# Nanobody substitutions against a Moraxella AlpA family phage regulatory protein

Target sequence (possibly a single domain of the protein): MQTLSKGGLSTAKDILPLLPFGRTTLWRKCKNGKFPKPQRLNASVTVWRNDEVNGWLANPSAWENFA

Starting nanobody (VHH): QVQLVESGGALVQPGGSLRLSCAASGFSSSLLVMRWYRQAPGKEREWVAAILLGADRTTYEDSVKGRFTISRDDARNTVYLQMNSLKPEDTAVYYCAASDIVIPASTIDDKEYNHWGQGTQVTVSS

Predicted starting complex, target first:
């Protein structure tokens, strides 16, 4: 099982193979605060912080039910 | 090693406002949750507010809801606590805490997962 390298950034192409859902659900969860929010690296590239994605992967329910 | 430094504590009058800051340094890029706690003399340390940094989701203890706001800077190295409508019962040492794992916000005092600051004194008195 792979995790993303610490301190780095990843695109949707990089993270989707690690997730139990697809692109549409990924974006819905980001909008609803149920997955780490991405940031724009530039006008064409959207990335996630690897440490946050790894944090979600380690305990999805804790992230999704934070409140 | 992560280090947390609180600042902004002061003496203020009832009804006043104050903003606390918590600066994180060291290997702080892995931090996922930041929290504020407080401890009044003779009382147990209690949870005040929390933020899930990657989602900007916030939660508050009931007695401060609507008066306190937790936020963070763009770089996610500093967290703030804006305290409005301060009351004498808000008098306490305020502590910043941070974790590199995500646990439910309702977990009030899990010392094993938190990095802790040294605290900053807030006094609300006439």
């Amino acid at each position: 099982m792979q995790t993303l390298s610490k301190g780095g950034l990843s695109t949707a192409k990089d993270i989707l193979p690690l997730l139990p859902f697809g692109r549409t659900t990924l974006w819905r969860k980001c909008k609803n605060g149920k997955f780490p929010k991405p940031q724009r690296l530039n006008a064409s590239v959207t990335v996630w912080r690897n440490d946050e994605v790894n944090g979600w992967l380690a305990n999805p329910s804790a992230w999704e039910n934070f409140a | 090693q992560v280090q947390l430094v609180e600042s902004g504590g002061a003496l203020v009058q009832p009804g006043g406002s104050l903003r606390l800051s918590c600066a994180a340094s060291g290997f702080s890029s892995s931090l996922l949750v930041m929290r504020w706690y407080r401890q009044a003399p003779g009382k147990e340390r209690e949870w005040v507010a929390a933020i899930l940094l990657g989602a900007d989701r916030t939660t508050y203890e009931d007695s401060v809801k609507g008066r306190f706001t937790i936020s963070r800077d763009d770089a996610r190295n500093t967290v703030y606590l804006q305290m409005n409508s301060l009351k004498p019962e808000d008098t306490a040492v305020y502590y910043c805490a941070a974790s590199d794992i995500v646990i439910p916000a309702s977990t009030i005092d899990d010392k094993e997962y938190n990095h802790w600051g040294q605290g900053t004194q807030v006094t609300v008195s006439s």

The site centres on the target's C-terminal aromatics, Trp63 and Phe66. Binder Val33, Ala50, Leu52, Arg57 and Ala105 surround target Phe66, while binder Leu52, Ala55 and Val102 meet target Trp63. Binder Gly54 hydrogen-bonds to the backbone of target Lys37, and framework Arg76 forms a salt bridge with target Glu52.

All structures, and all judgements of how a substitution affects binding, come from computation rather than measurement. Numbering is sequential along each chain and follows no antibody scheme. Each trial modifies the reference, the best binder so far.

## Trial 1: Ser30Arg + Thr59Met

In the binder, CDR1 Ser30 grazes target Asp51, and CDR2 Thr59 rests against target Ala67. The variant ranks worse, so the starting design remains the reference. Arg30 only brushes target Lys6 and Asp51, and Met59 keeps the Ala67 contact. The longer side chains seem to add little, and arginine may be uncomfortable beside the lysine.

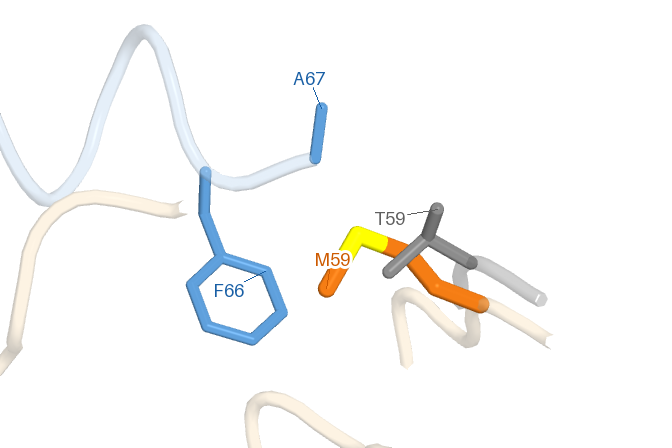
Thr59Met beside target Phe66 and Ala67, with the old side chain gray, the new one orange and target residues blue. Throughout, dashed lines are the polar contacts of just the one model drawn; the text follows the consensus of the predictions, so the two can differ.

## Trial 2: Ala50Ser + Leu53Pro

In CDR2, Ala50 lies against target Phe66, and Leu53 lightly touches target Glu52. Predicted binding is greatly reduced, and the pair is dropped. The variant has no reliable pose. A hydroxyl may suit the aromatic contact poorly, or proline may distort the loop.

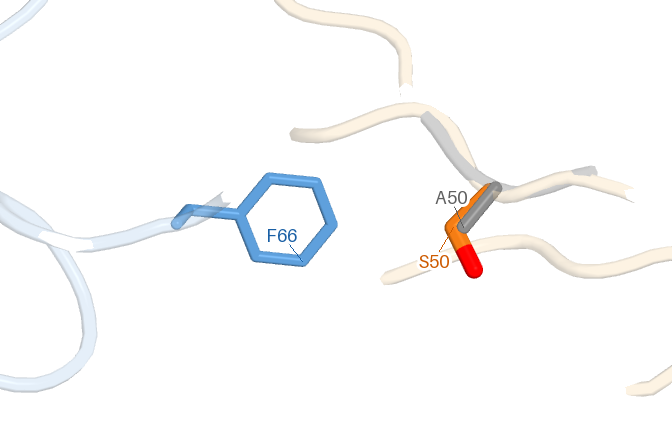
Ala50Ser near target Phe66, with the variant overlaid on the reference pose.

## Trial 3: Thr59Val + Pro104Met

Binder Thr59 contacts target Ala67, while CDR3 Pro104 has no consistent partner. The variant is predicted to bind more tightly and becomes the reference.

Val59 reaches target Phe66 as well as Ala67, and Met104 grazes both. Binder Ala105 gains a backbone-to-backbone hydrogen bond with target Ala67, while binder Arg57 stops packing against target Gly33. Exchanging threonine's hydroxyl for a methyl plausibly suits this nonpolar patch, but this trial cannot divide the credit.

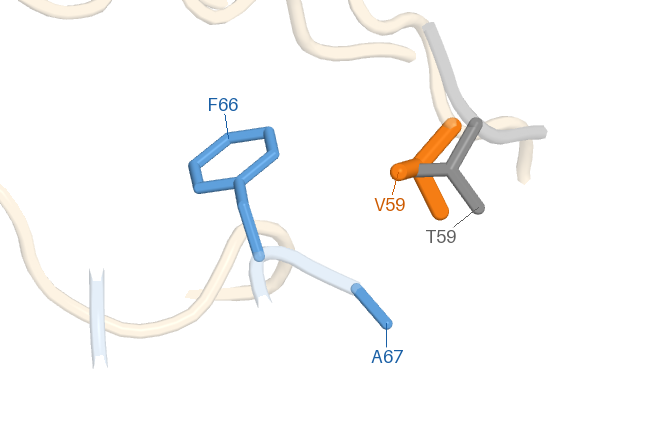
Thr59Val beside target Phe66 and Ala67.

## Trial 4: Val59Thr + Ala105Gly

Binder Val59 and Ala105 both sit against target Phe66 and Ala67, and Ala105 bonds to the latter's backbone. The pair ranks far worse and is discarded. No dependable complex emerges. Each substitution removes a methyl from the same patch, and glycine may also loosen CDR3.

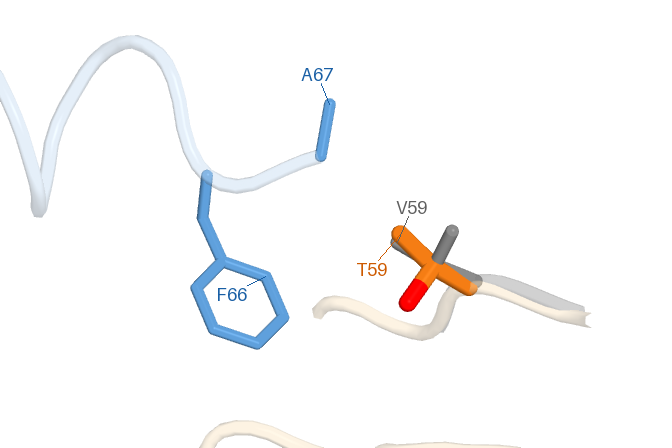
Val59Thr overlaid on the reference pose, with target Phe66 and Ala67.

## Trial 5: Ser29Arg

In the current reference, CDR1 Ser29 lies against target Lys6. The arginine variant underperforms in silico and is not kept. Arg29 brings a positive charge near that lysine, and the likely repulsion appears to outweigh a new hydrogen bond from binder Ser30 to target Asp51.

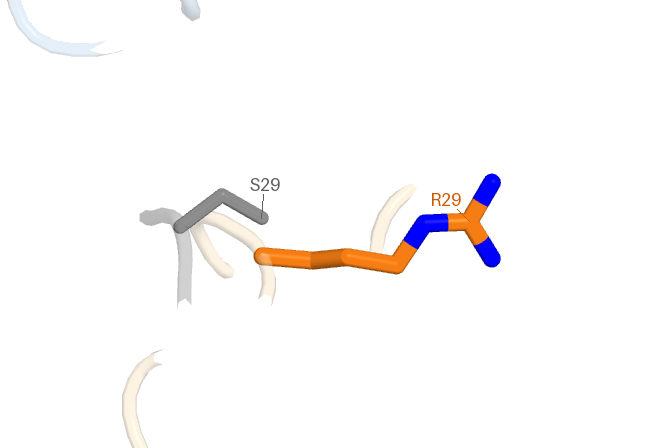
Ser29Arg with the old binder overlaid on the new pose and no target residue close enough to draw.

## Trial 6: Val102Trp + Met104Ser

CDR3 Val102 nestles against target Ala62 and Trp63, and binder Met104 skims target Phe66 and Ala67. This variant is predicted to bind much more weakly, so the reference stands.

Trp102 adds a contact with target Gly55, but Ser104 has no steady partner, and binder Ala105 loses both its packing and its hydrogen bond with target Ala67. Either substitution could have shifted the loop, and that lost grip probably matters more than the added surface.

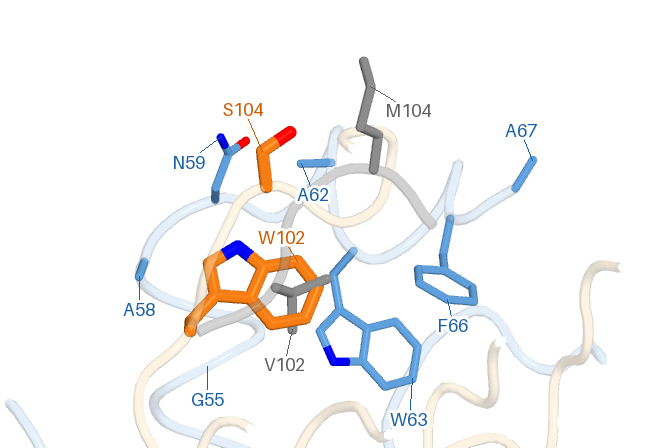
Val102Trp + Met104Ser among target Gly55, Ala62, Trp63, Phe66 and Ala67.

## Trial 7: Val59Thr

Binder Val59, which touches target Phe66 and Ala67, now reverts on its own. Predicted binding is reduced, and valine stays. Thr59 keeps only the Ala67 contact, although binder Arg57 regains packing with target Gly33 and a hydrogen bond to the target's Phe66 backbone.

Valine therefore contributes in its own right, probably by covering the aromatic ring. The much larger loss in trial 4 points to an additional cost from Ala105Gly.

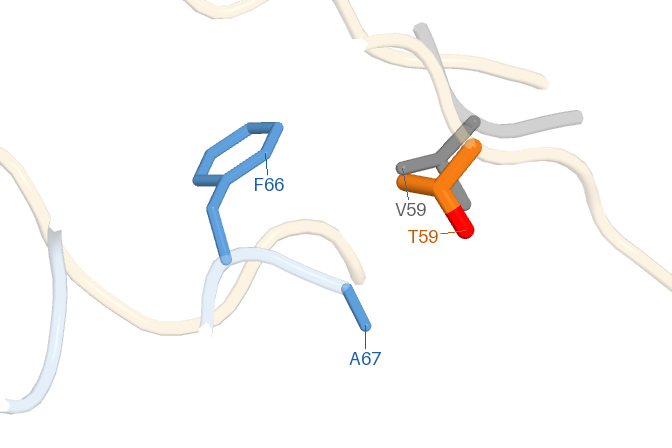
Val59Thr beside target Phe66 and Ala67.

## Trial 8: Gly54Glu

CDR2 Gly54 pairs its backbone with that of target Lys37. Glutamate ranks far worse and is rejected. The variant cannot be placed with confidence. A side chain may not fit where the backbones meet so closely, and this one would also carry negative charge toward target Glu52.

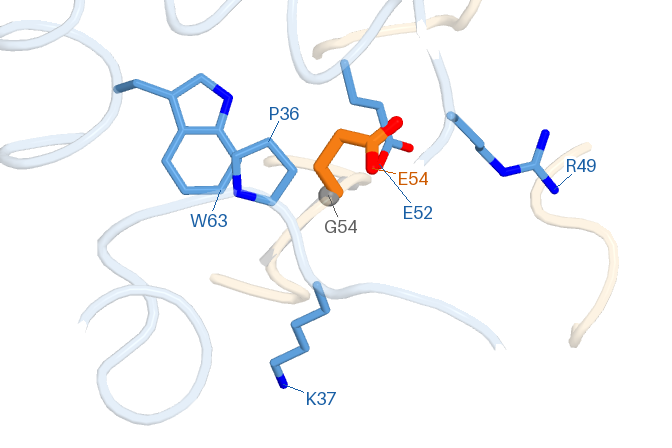
Gly54Glu overlaid on the reference pose, among target Pro36, Lys37, Arg49, Glu52 and Trp63.

## Trial 9: Ala55Gln + Ala105Gly

Binder Ala55 now makes only glancing contact with target Gly33, Lys37 and Trp63, while binder Ala105 holds target Phe66 and Ala67. Predicted binding falls sharply, and neither change is kept. The pose is uncertain. Ala105Gly is already suspect, so little can be concluded about glutamine.

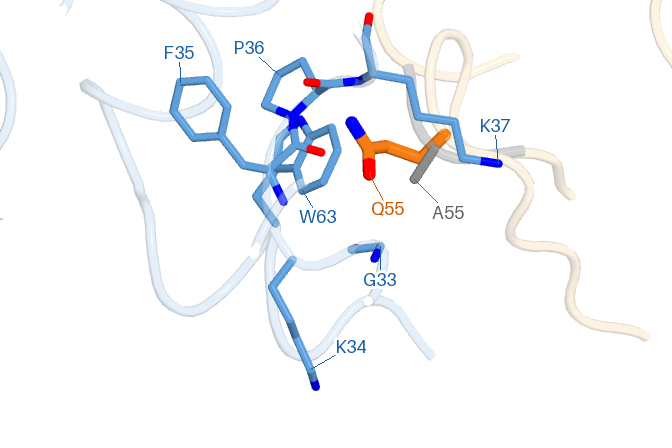
Ala55Gln overlaid on the reference pose, near target Gly33 through Lys37 and Trp63.

## Trial 10: Ser29Tyr + Ser30Val

Binder Ser29 contacts target Lys6, while binder Ser30 touches target Asp51 and hydrogen-bonds to it through its own backbone. The pair outperforms the reference in silico and is carried forward.

Tyr29 only brushes those target residues, whereas Val30 settles against both. Binder Ser28 gains a hydrogen bond to target Lys6, and binder Arg57 is no longer near the like charge of target Lys34. A better-seated CDR1 is a plausible explanation, though neither substitution is tested alone.

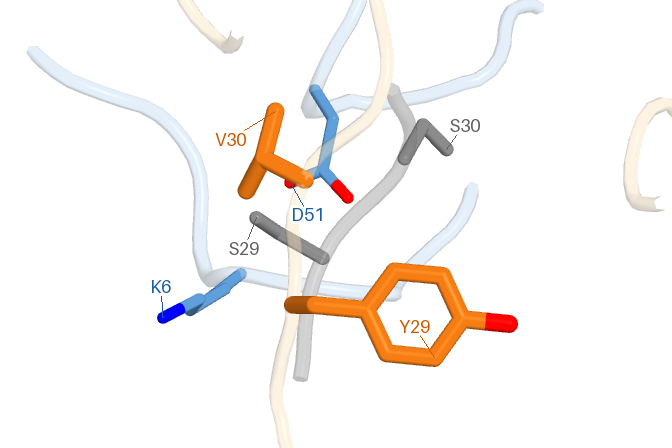
Ser29Tyr + Ser30Val beside target Lys6 and Asp51, with the old binder overlaid on the new pose.

## Trial 11: Ala55Asn

CDR2 Ala55 sits just within reach of target Gly33, Lys37 and Trp63. Predicted binding is improved, making this the new reference.

Asn55 hydrogen-bonds to the backbone of target Gly33 and fits against target Lys37 and Trp63. The backbone of binder Gly54 also gains a bond to target Glu52. The short amide seems to fill the gap while satisfying a polar partner. That apparently compensates for binder Arg57 losing its bond to the target's Trp63 backbone and again approaching target Lys34.

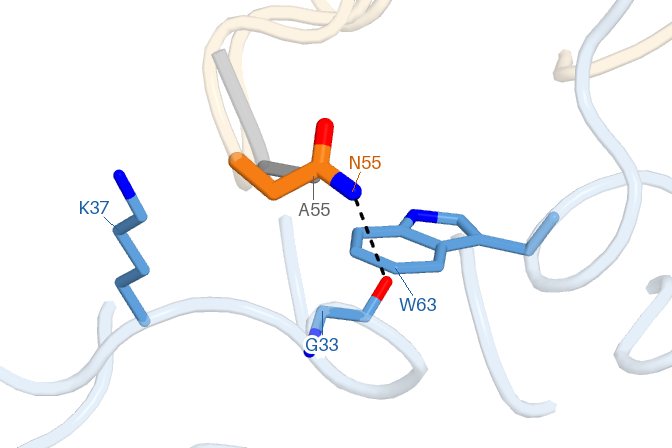
Ala55Asn with target Gly33, Lys37 and Trp63.

## Trial 12: Asn55Leu

Binder Asn55 bonds to target Gly33 and leans on target Lys37 and Trp63. Leucine ranks far worse, so asparagine is retained. No trustworthy pose is found. Leucine is similar in size but its side chain cannot hydrogen-bond, suggesting that bulk here is useful only if it also satisfies the target backbone.

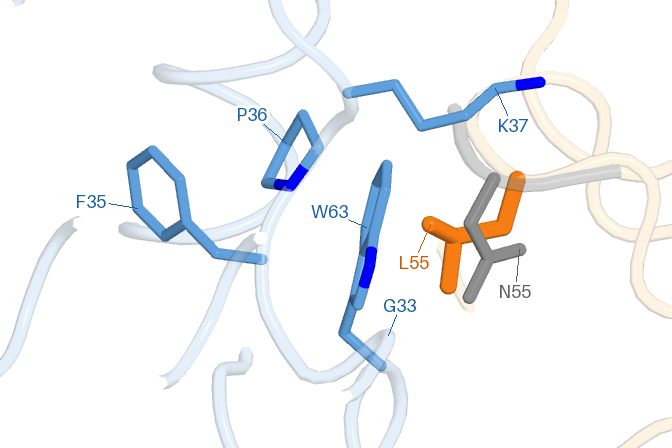
Asn55Leu near target Gly33, Phe35, Pro36, Lys37 and Trp63.

## Trial 13: Ser28Gln

CDR1 Ser28 hydrogen-bonds to target Lys6 through both backbone and side chain. Predicted binding is essentially unchanged, and the reference keeps serine. Gln28 preserves only the backbone bond, which suggests the hydroxyl contributes little.

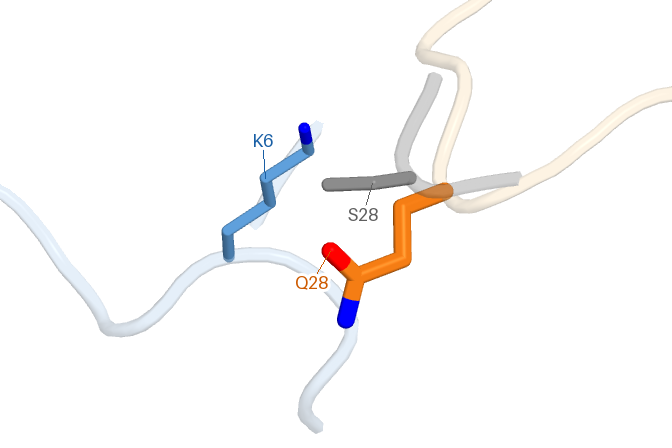
Ser28Gln beside target Lys6.

## Trial 14: Tyr29Asn + Gly54Val

Binder Tyr29 grazes target Lys6, and the binder's Gly54 backbone bonds to target Lys37 and Glu52. The variant underperforms heavily in silico and is set aside. Its placement is unresolved. Crowding by the branched valine is a likely cause, although a cost from losing tyrosine cannot be excluded.

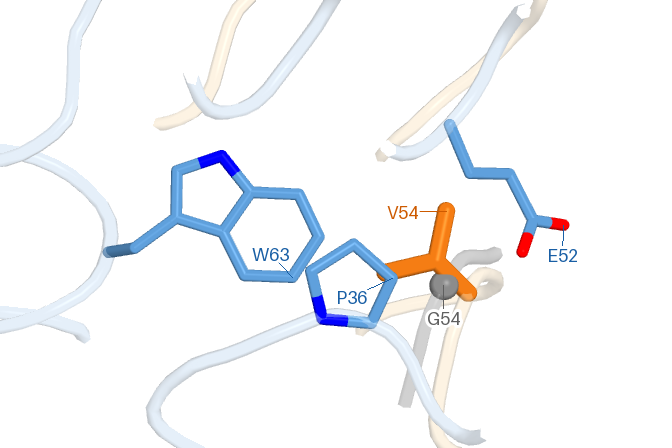
Gly54Val near target Pro36, Glu52 and Trp63.

## Trial 15: Gly54Asn

Binder Gly54, with its backbone bonds to target Lys37 and Glu52, is changed alone. The variant is predicted to bind far more weakly, and glycine stays. There is no convincing pose. Because asparagine is neutral, charge cannot explain every loss at this position. Limited room, or a backbone conformation that favors glycine, fits the results better.

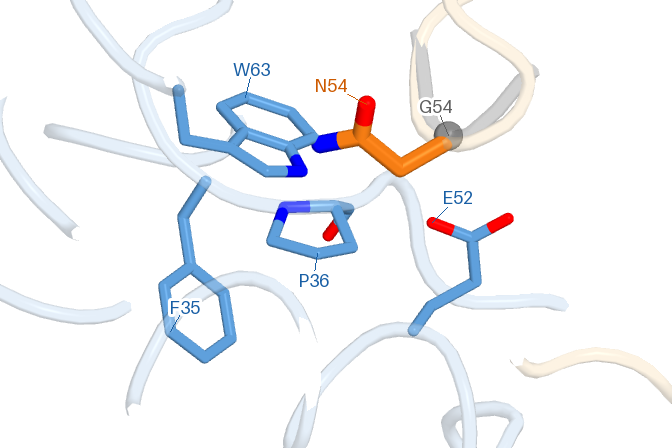
Gly54Asn overlaid on the reference pose, with target Phe35, Pro36, Glu52 and Trp63.

## Trial 16: Leu31Lys

CDR1 Leu31 makes marginal contact with target Glu52. Lysine ranks far worse and is not adopted. Lys31 finds no stable target partner despite its complementary charge. Binder Gly54 loses its bond to target Glu52, and binder Arg57 moves away from target Lys34. These changes hardly explain so large a drop; leucine may help support the binder's own loops.

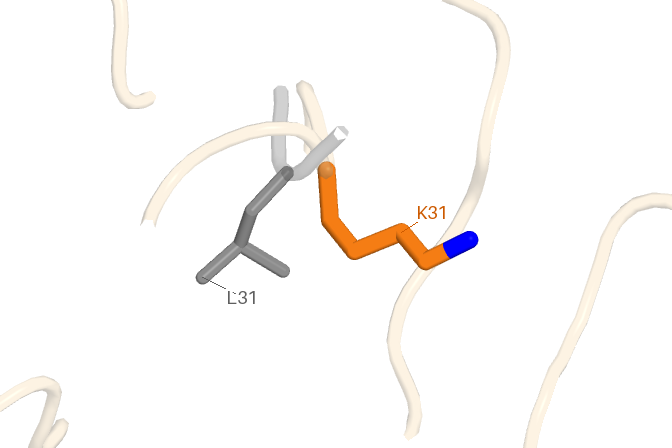
Leu31Lys, with no target residue close enough to draw.

## Trial 17: Ala50Tyr + Leu53Arg

Binder Ala50 abuts target Phe66, and binder Leu53 skims target Glu52. Predicted binding is greatly reduced, leaving the reference in place. No reliable contacts can be assigned. Tyrosine may occupy the space that the target's ring needs, but both trials at position 50 also replace Leu53, so either site could be responsible.

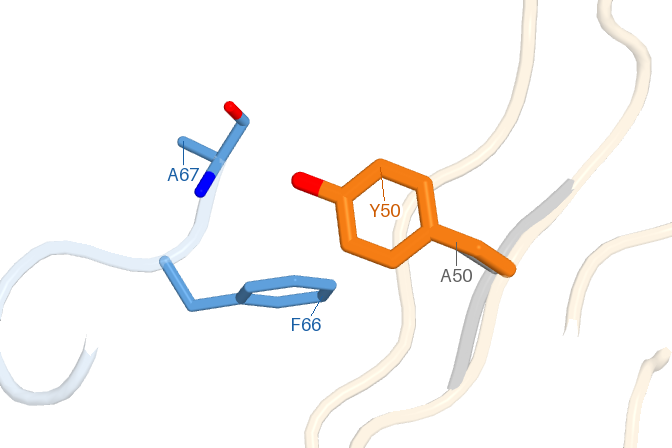
Ala50Tyr overlaid on the reference pose, beside target Phe66 and Ala67.

## Trial 18: Gly54His + Ala105Trp

Binder Gly54 and Ala105 pair with the target backbone at Lys37 and Ala67, respectively. The combination ranks far worse and is discarded. The complex has no well-defined arrangement. Large rings at these close approaches could hold the backbones too far apart to bond.

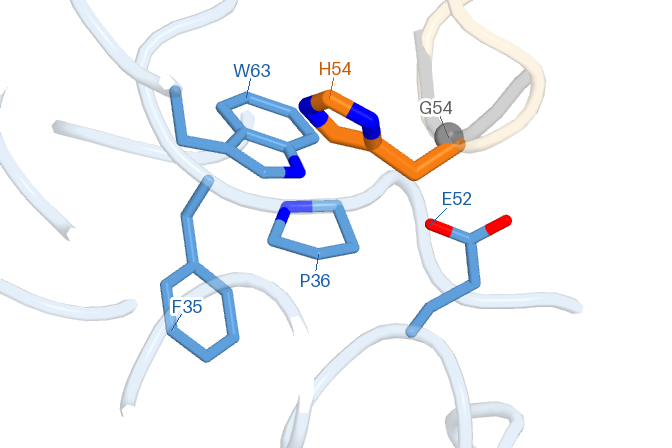
Gly54His overlaid on the reference pose, near target Phe35, Pro36, Glu52 and Trp63.

## Trial 19: Leu52Ser

CDR2 Leu52 spans target Trp63 and Phe66. The serine variant is predicted to bind much more weakly, so leucine remains. No credible pose results. A small polar side chain probably leaves a gap in the hydrophobic centre of the interface.

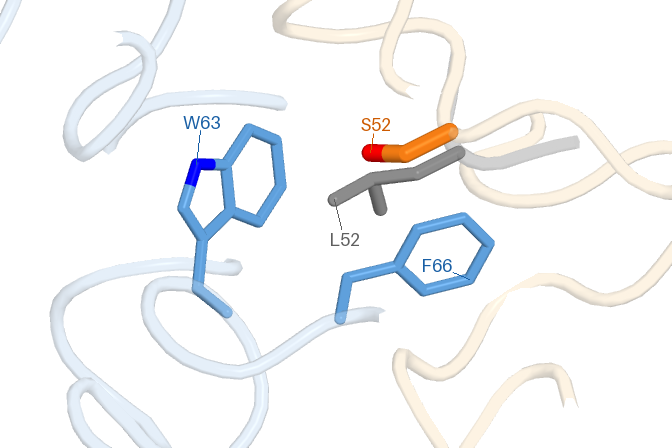
Leu52Ser beside target Trp63 and Phe66.

## Final design: Ser29Tyr + Ser30Val + Ala55Asn + Thr59Val + Pro104Met

The best design is the reference set in trial 11. It ranks far better than the start, and its interface is predicted with confidence.

Final sequence: QVQLVESGGALVQPGGSLRLSCAASGFSYVLLVMRWYRQAPGKEREWVAAILLGNDRTVYEDSVKGRFTISRDDARNTVYLQMNSLKPEDTAVYYCAASDIVIMASTIDDKEYNHWGQGTQVTVSS

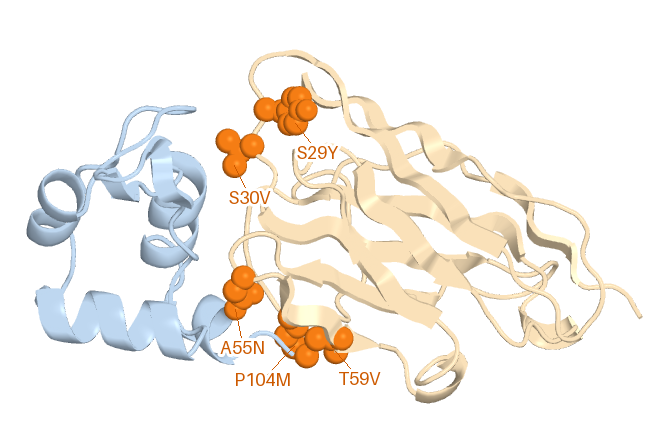
The final complex, with the target pale blue, the binder pale orange and side chains that differ from the start as orange spheres.

## What this target wants from a binder

The predictions favor a close nonpolar fit around target Trp63, Phe66 and Ala67. Binder Leu52 and Val59 have the clearest individual support, with Val33, Ala50, Val102 and Ala105 completing the surface and Arg57 lying alongside. Around this core, they favor close backbone pairing through glycine at binder position 54 and alanine at 105, and a short amide at 55 that reaches target Gly33. At the edge, binder Tyr29 and Val30 are favored as a pair near target Lys6 and Asp51, position 28 accepts serine or glutamine, and binder Arg76 retains its salt bridge to target Glu52.

In the binder, the predictions argue against adding a side chain at 54, small polar residues at 52 or 59, leucine at 55, arginine at 29 and lysine at 31. Changes at 50 and 53, and large rings at 102 or 105, also fare poorly, though only paired substitutions support that warning.